Target, an MRH domain of the human cation-independent mannose-6-phosphate receptor: ENCTVFDSQAGFSFDLSPLTKKNGAYKVETKKYDFYINVCGPVSVSPCQPDSGACQVAKSDEKTWNLGLSNAKLSYYDGMIQLNYRGGTPYNNERHTPRATLITFLCDRDAGVGFPEYQEEDNSTYNFRWYTSYACPE

Starting binder, a 116-residue nanobody: EVQLVESGGGLVQPGRSLTLSCAASGFTIDGYTMGWYRQAPGKQRELVAAITEYGTYYADSVKGRFTISRDNAKNSIYLQMNSLRPEDTALYYCAARVPGSTHAYWGQGTQVTVSS

Backbone model:
């Protein structure tokens, strides 16, 4: 299915396909890690796994984690557009909890495409916030 | 009360360097998401670089050539622009976003023109 979602209560349709990179990813650089993210498609960068929707690479040794599979659909919840990549590299814990990524898209009519802002890792989920004009009601 | 003032733009030959500055007043920049955007005539405004509490982001078109930095003591951010190309010609804006806010503050911009 396309990179779209519908708010049935308000009658608004959203299309985030302009954010999808066909070859590559959005790279977010932090002190210890590089994060690679795509929207409604896989990251296409080495050393990321080809089915990753998001990917984490350690700067020290290039160890790599899949942060969730790219086969997710957009959802609309409480005024926010969300994309939840699931089924990533399990943690080494008793439950082998899969890594996940949650991207929350927010309207900013001046942001154009925008960029992913890393927020935190919480409960095995890597959280990003993304202000974009494509999240605004038309 | 909140102001962002860009400076450092100008006319420069291809291959040369410029440093843009953005001085903030009316708030302290630590904890804000700060960024540089640009808009060429007839084109949509686009992100160039951003710096947050946790890291940095660069548009593909400027990776390896531009560097964003933050100086909290001077309440300022900077954009070091190396290997400038004619397609970098644009009005460059500084932007600031309060965490949790849907509104961003914008400066008036500084013009960068890359031409022979």
């Amino acid at each position: 299915e396309n990179c779209t979602v519908f708010d049935s209560q308000a009658g608004f349709s959203f299309d985030l396909s302009p954010l999808t990179k066909k070859n590559g990813a959005y790279k977010v650089e932090t002190k210890k890690y590089d994060f690679y993210i795509n929207v409604c498609g896989p990251v296409s960068v080495s050393p990321c796994q080809p089915d990753s929707g998001a990917c984490q690479v350690a700067k020290s040794d290039e160890k790599t984690w899949n942060l969730g599979l790219s086969n997710a659909k957009l959802s609309y919840y409480d005024g926010m557009i969300q994309l939840n990549y699931r089924g990533g590299t399990p943690y080494n814990n008793e439950r082998h909890t899969p890594r996940a990524t949650l991207i929350t898209f927010l309207c900013d009519r001046d942001a154009g495409v925008g960029f992913p802002e890393y927020q935190e890792e919480d409960n095995s989920t890597y959280n990003f916030r993304w202000y974009t004009s494509y999240a605004c009601p038309e | 009360e909140v102001q962002l003032v860009e400076s450092g733009g100008g006319l420069v030959q291809p291959g040369r360097s410029l440093t843009l500055s953005c001085a903030a007043s009316g708030f302290t920049i630590d904890g804000y998401t700060m960024g540089w955007y640009r808009q060429a005539p007839g084109k949509q405004r686009e992100l160039v670089a951003a710096i947050t509490e946790y890291g940095t982001y660069y548009a593909d078109s400027v990776k390896g050539r531009f560097t964003i930095s933050r100086d909290n003591a001077k309440n300022s951010i900077y954009l070091q622009m190396n290997s400038l190309r004619p397609e970098d010609t644009a009005l460059y804006y500084c932007a600031a976003r309060v965490p949790g806010s849907t509104h961003a503050y914008w400066g008036q911009g500084t013009q960068v023109t890359v031409s022979s």

A computed interface score and modelled structures, rather than experiments, lie behind every outcome and contact described here. Residues are numbered sequentially along each chain, not by an antibody scheme.

The site lay mostly on strands and loops. Target Phe115 was covered by binder Leu47, Ala50 and Tyr57. In CDR2, binder Tyr54 rested on target Tyr118 and Gln119, and Thr56 paired its backbone with that of target Glu29. Binder Thr33 and Ser101 hydrogen-bonded to target Glu117 and Tyr131, respectively, while binder Asp60 and Arg97 formed salt bridges with target Lys21 and Asp108.

Each trial was built on and compared with the best design so far. Mutations were carried forward only where stated.

## Trial 1

Tyr54→Asp/Tyr57→Asn, both in CDR2, sharply reduced predicted binding. Tyr54 had lain against target Tyr118 and Gln119, and Tyr57 against target Tyr26, Lys27, Phe115 and Pro116. The variant could not be placed reliably, so lost aromatic packing was only a plausible cause.

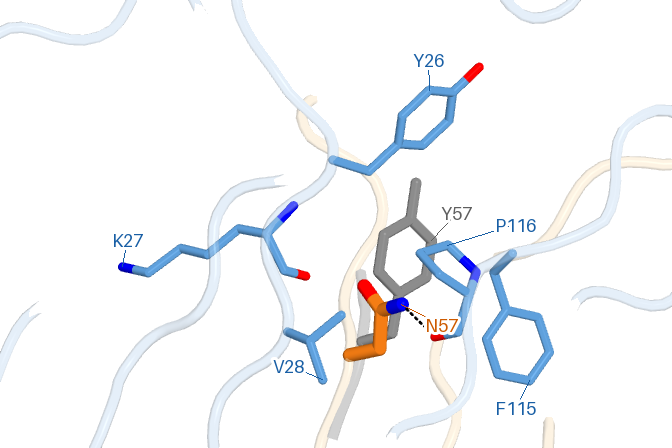
Tyr57→Asn, with the old side chain in gray, the new one in orange, and target Tyr26, Lys27, Phe115 and Pro116 in blue. In every panel, a dashed line is a polar contact in that particular model; some don't hold up in repeat predictions, and the text doesn't count them.

## Trial 2

Tyr54→Ser/Thr56→His/Gly100→Ser was probably inferior by the score. Ser54 only grazed the target where tyrosine had packed, while His56 kept the backbone bond to target Glu29. In CDR3, Ser100 found no lasting partner, and neighboring Ser101 lost its bond to target Tyr131.

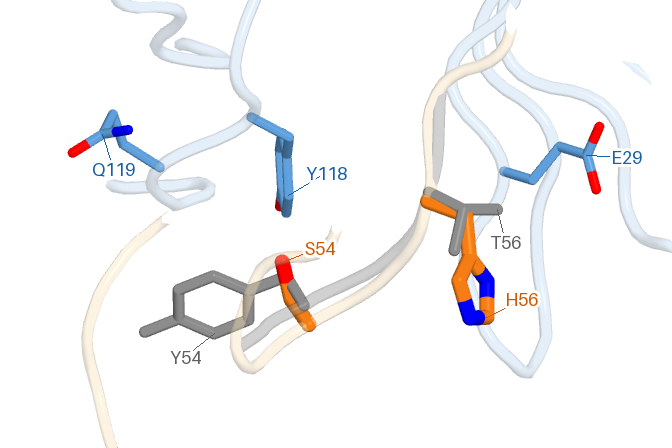
Tyr54→Ser/Thr56→His beside target Glu29, Tyr118 and Gln119.

## Trial 3

Tyr54→Leu/Thr56→Ile/Tyr57→Asn left predicted binding essentially unchanged. Leu54 still met target Tyr118 and Gln119, suggesting that an aliphatic group could replace the ring, and Ile56 preserved the backbone pairing. Asn57 gave up the tyrosine's packing except on target Phe115, but hydrogen-bonded to the backbone of target Pro116.

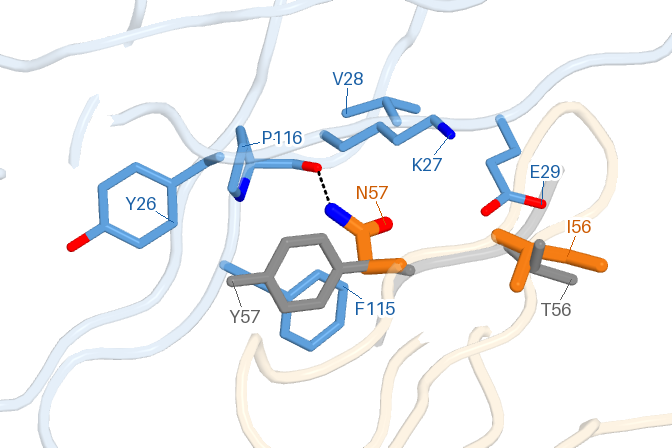
Thr56→Ile/Tyr57→Asn with target Glu29, Phe115 and Pro116.

## Trial 4

The predicted effect of Tyr57→Asn/Ser101→Thr was neutral. Asn57 again traded packing for the bond to target Pro116, and Thr101 retained the backbone bond to target Tyr131. Binder Thr33 lost target Glu117, while framework Tyr37 reached target Asp108 and Asp110.

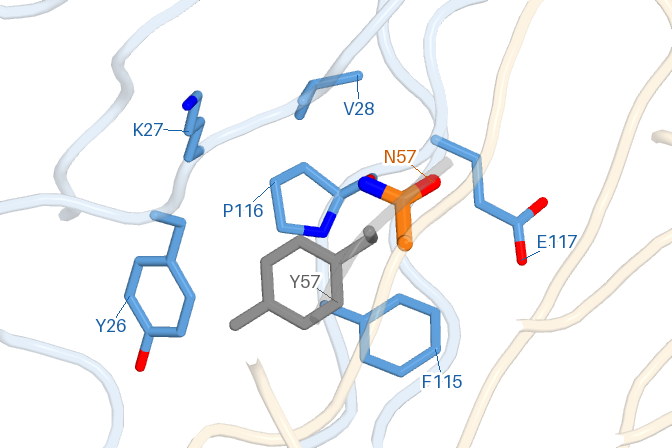
Tyr57→Asn near target Phe115, Pro116 and Glu117.

## Trial 5

Tyr57→Asn/Ala104→Ser gave a much poorer predicted binder. Ala104, in CDR3, had only brushed target Asp108, whereas Tyr57 had packed broadly. No dependable model of the complex emerged to explain the drop.

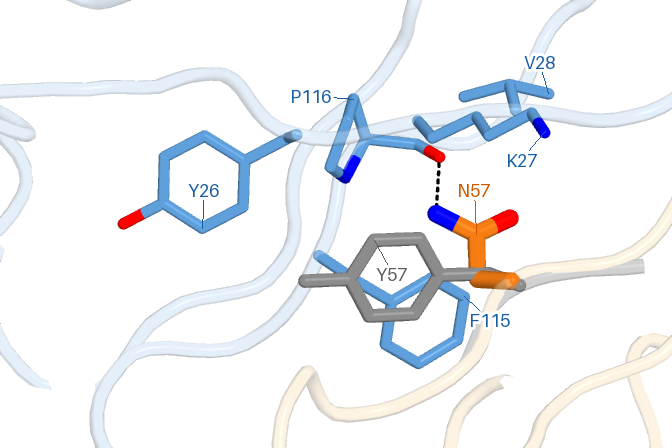
Tyr57→Asn with target Tyr26, Lys27, Phe115 and Pro116.

## Trial 6

Alone, Tyr57→Asn was computed to be unfavorable. The bond to target Pro116 apparently did not repay the lost ring packing in this background. Contact changes matched those of trial 4, so Thr101 seemed to have offset the cost there in a way the contacts did not reveal.

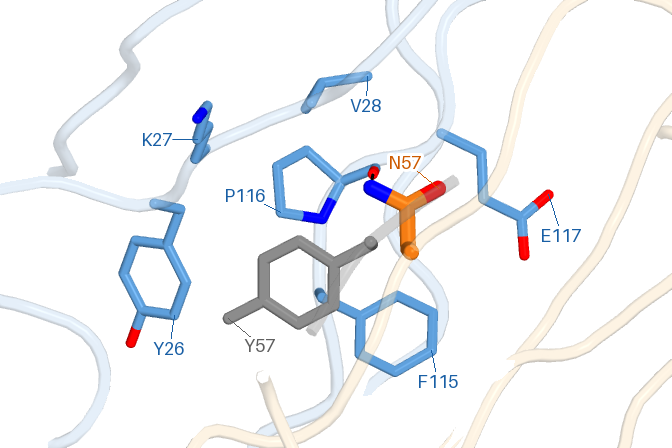
Tyr57→Asn among target Tyr26, Lys27, Phe115 and Glu117.

## Trial 7

Tyr57→Asn/Ser101→Leu was far inferior by the score. Asn57 bonded to target Pro116, and Leu101 kept the backbone bond to target Tyr131, but binder Lys63 came close to target Lys27. Repulsion between these lysines, or a poorly buried leucine, may have deepened the loss seen with Asn57 alone.

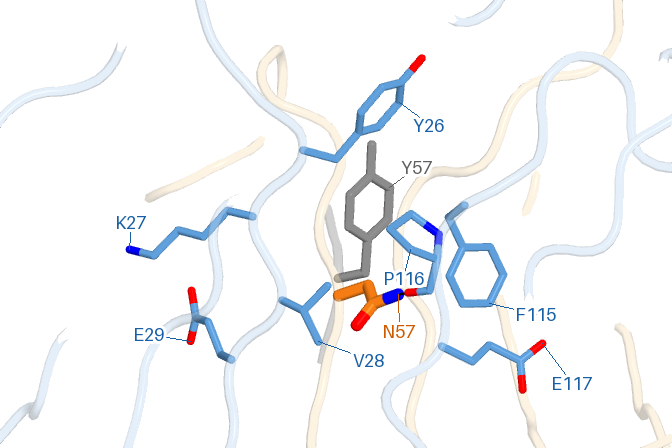
Tyr57→Asn alongside target Lys27, Val28, Phe115 and Pro116.

## Trial 8

With Ala104→Lys, predicted binding stayed about level. The longer, cationic side chain formed salt bridges with target Asp108 and Asp110, but binder Arg97 lost its own bridge to Asp108. The lysine appeared to replace an existing charge pair, with little net benefit.

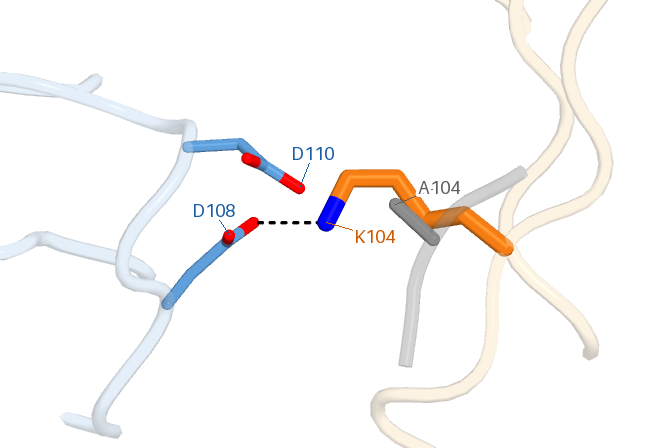
Ala104→Lys with target Asp108 and Asp110.

## Trial 9

Thr56→Ile/Tyr57→Asn had a strongly negative predicted effect. Ile56 lost the pairing with target Glu29, whose backbone bonded to Asn57 instead. Binder Thr33 and Ala50 came away from target Glu117 and Phe115. Trial 3 differed only by Leu54, which suggested that leucine helped this version of CDR2 stay seated.

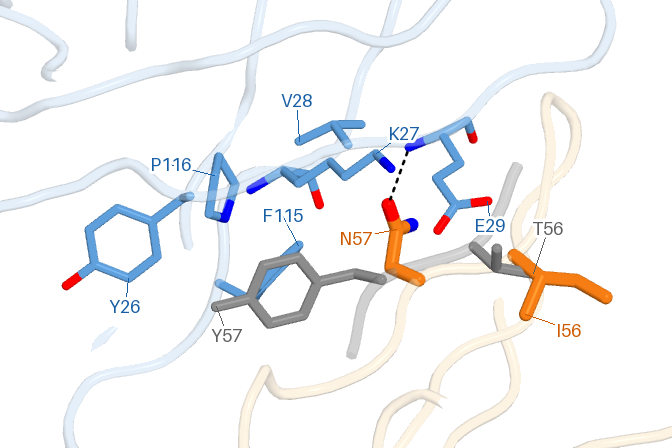
Thr56→Ile/Tyr57→Asn near target Val28, Glu29 and Phe115.

## Trial 10

Predicted binding was greatly reduced by Thr52→Lys/Tyr57→Gln. Thr52, in CDR2, had lightly touched target Glu117, yet introducing the opposite charge yielded no reliable binding geometry. Crowding by lysine could not be separated from removal of the Tyr57 ring.

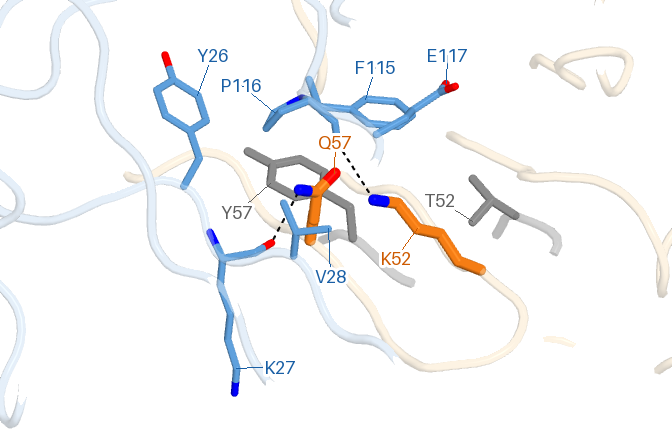
Thr52→Lys/Tyr57→Gln beside target Phe115, Pro116 and Glu117.

## Trial 11

Ala50→Leu/Thr102→Leu was computed to be highly unfavorable. Ala50 had sat directly against target Phe115, while Thr102 had skimmed target Cys107, Asp108 and Tyr131. Leucine may have been too bulky at position 50, but the modelled complex was too uncertain to tell.

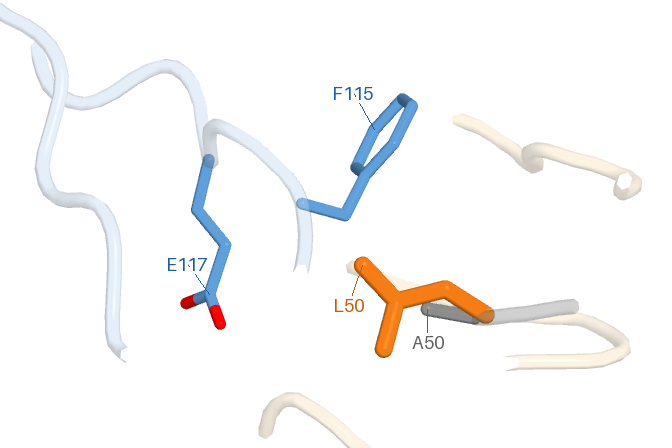
Ala50→Leu with target Phe115 and Glu117.

## Trial 12

Tyr54→Leu/Thr56→Ile/His103→Gly improved predicted binding and became the best design so far. Leu54 and Ile56 preserved their predecessors' contacts, and binder Tyr58 newly leaned on target Glu29. Neither histidine nor glycine at CDR3 position 103 held a steady contact, so any contribution there was presumably indirect, perhaps through loop shape. No single mutation could take the credit.

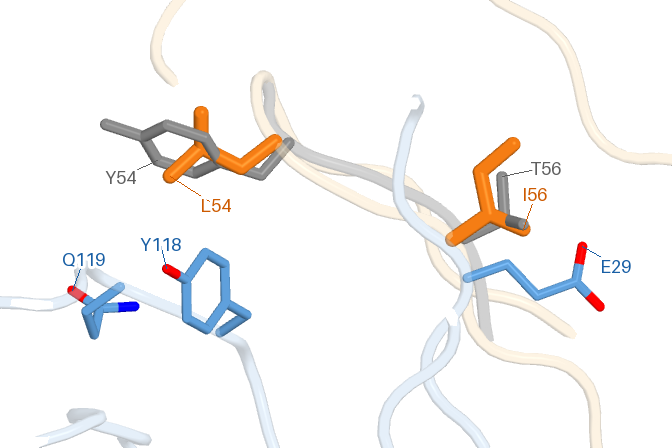
Tyr54→Leu/Thr56→Ile beside target Glu29, Tyr118 and Gln119.

## Trial 13

Gly55→Ala was slightly superior by the score and was kept. This CDR2 residue had grazed target Glu29 and Thr30 and now also brushed Val28. Framework Gln44 gained contact with target Gly112 and Ser133, while binder Leu54 lost target Gln119. The added methyl group may have steadied the loop.

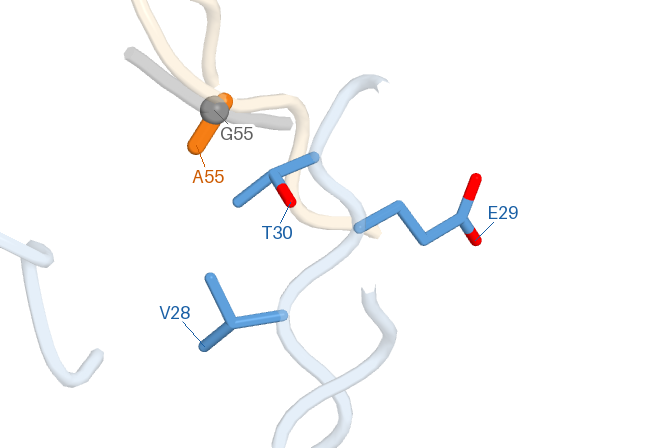
Gly55→Ala near target Val28, Glu29 and Thr30.

## Trial 14

Ile56→Val/Gly100→Phe produced a poorer predicted binder. Val56 kept the backbone bond to target Glu29 and added packing there. Unlike glycine, Phe100 lay against target Leu106 and Arg129, and its backbone bonded to target Tyr131. Binder Ser101 lost that bond and Gln44 lost its recent contacts, possibly outweighing the gains.

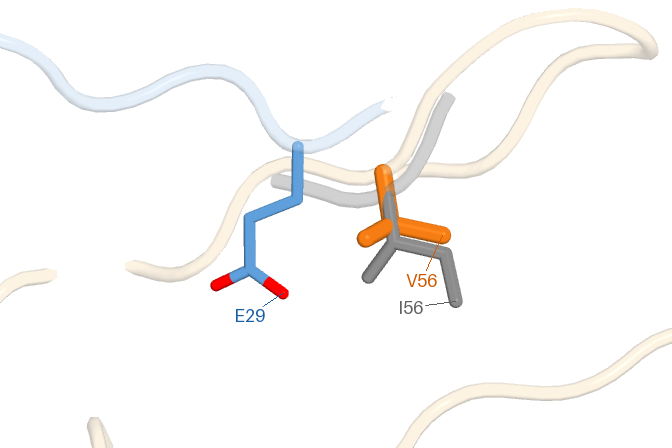
Ile56→Val with target Glu29.

## Trial 15

For Thr33→Phe/Leu54→Pro, the predicted effect was large and negative. Phenylalanine removed the CDR1 hydroxyl that had bonded to target Glu117, and proline constrained the backbone where leucine had met target Tyr118. Either could have been disruptive, and no trustworthy structure distinguished them.

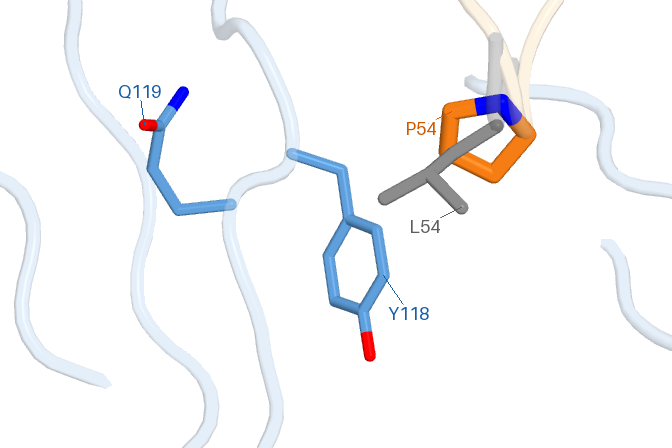
Leu54→Pro beside target Tyr118 and Gln119.

## Trial 16

Tyr57→Asn/Ser101→Arg made a better predicted binder and was carried forward. By this stage Tyr57 packed only against target Phe115, so asparagine may have had less to sacrifice: it kept that contact and added the bond to target Pro116. Arg101 made the same backbone bond to target Tyr131 as serine, leaving any role of its charge unexplained.

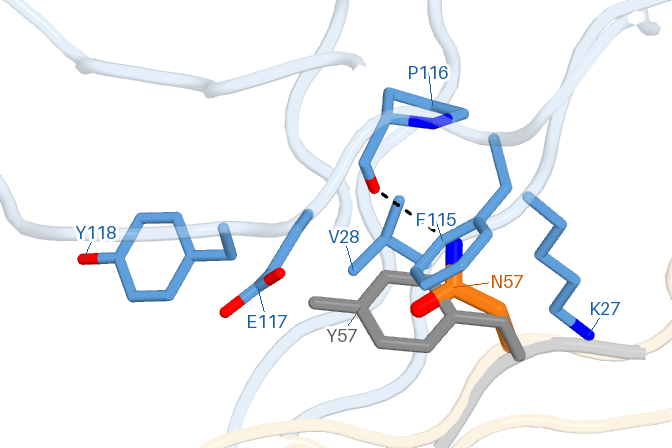
Tyr57→Asn among target Val28, Phe115, Pro116 and Tyr118.

## Trial 17

Asn57→Gln/Arg101→Lys was roughly equivalent by the score. Gln57 rested on target Phe115 and Pro116 without the hydrogen bond, and Lys101 no longer held target Tyr131. The contacts did not explain why these losses cost so little.

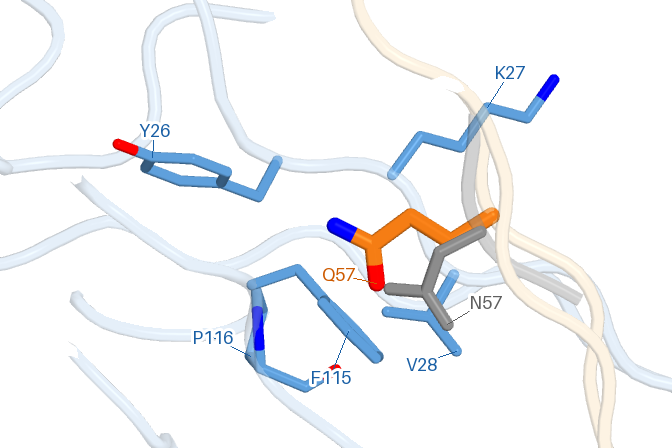
Asn57→Gln with target Lys27, Phe115 and Pro116.

## Trial 18

Ala104→Leu probably reduced predicted binding. Leucine only skirted target Asp108 and Asp110, acidic residues that offer little to a hydrophobic group. Binder Trp106 lost its packing against target Asp110, and Thr33 and Gln44 also lost packing, hinting at a small displacement.

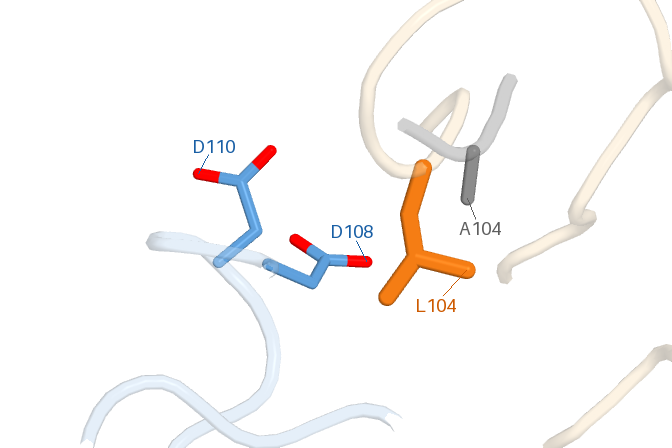
Ala104→Leu near target Asp108 and Asp110.

## Trial 19

Ile56→Thr/Arg101→Ser/Gly103→His, which restored three starting residues, was computed to be unfavorable. The backbone bonds to target Glu29 and Tyr131 survived, and position 103 lost only a faint touch on target Asp108. At least one replaced residue evidently mattered, but the contacts did not show which.

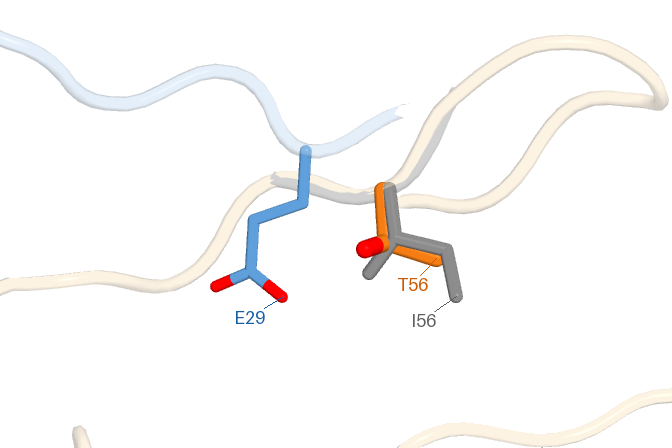
Ile56→Thr beside target Glu29.

## Final design

The best design overall came from trial 16: EVQLVESGGGLVQPGRSLTLSCAASGFTIDGYTMGWYRQAPGKQRELVAAITELAINYADSVKGRFTISRDNAKNSIYLQMNSLRPEDTALYYCAARVPGRTGAYWGQGTQVTVSS

It carried Tyr54→Leu/Gly55→Ala/Thr56→Ile/Tyr57→Asn/Ser101→Arg/His103→Gly. It was far superior to the start by the score, and its interface was modelled with confidence.

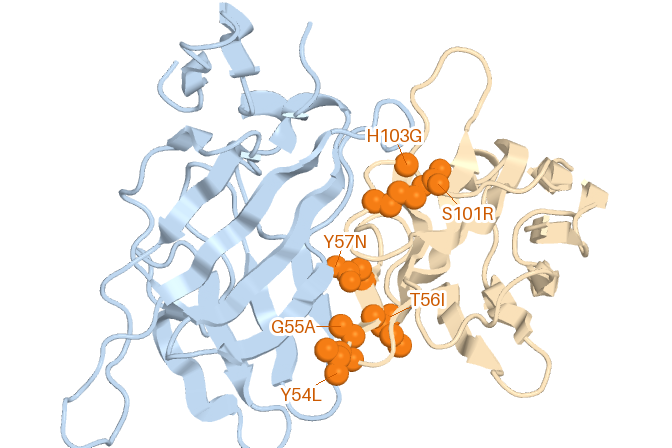
The whole final complex, with the target in pale blue, the binder in pale orange, and side chains that differ from the start as orange spheres.

## What the predictions favored

The predictions favored keeping target Phe115 covered by binder Leu47, a small Ala50 and residue 57. Around it, the best design retained the hydroxyl of Thr33 at target Glu117, acidic Asp60 at target Lys21, basic Arg97 at target Asp108 and aromatic Trp106 at target Asp110. Most of these were never varied.

In CDR2, the favored combination was aliphatic Leu54 against target Tyr118, followed by Ala55 and Ile56, with the backbone of residue 56 paired to target Glu29. An amide at 57 depended on context: asparagine was unfavorable alone in the starting design but favorable alongside Arg101 once positions 54 to 56 and 103 had changed. Glutamine at 57 with lysine at 101 did about as well.

The predictions argued against serine and probably leucine at 104, and against leucine at 101. Small polar residues or proline at 54, and larger residues at 33, 50 or 52, appeared only in poorer-scoring combinations, so their individual costs remained uncertain. New contacts that came at the expense of existing ones, as with Lys104 and Phe100, brought no predicted gain in the variants tried.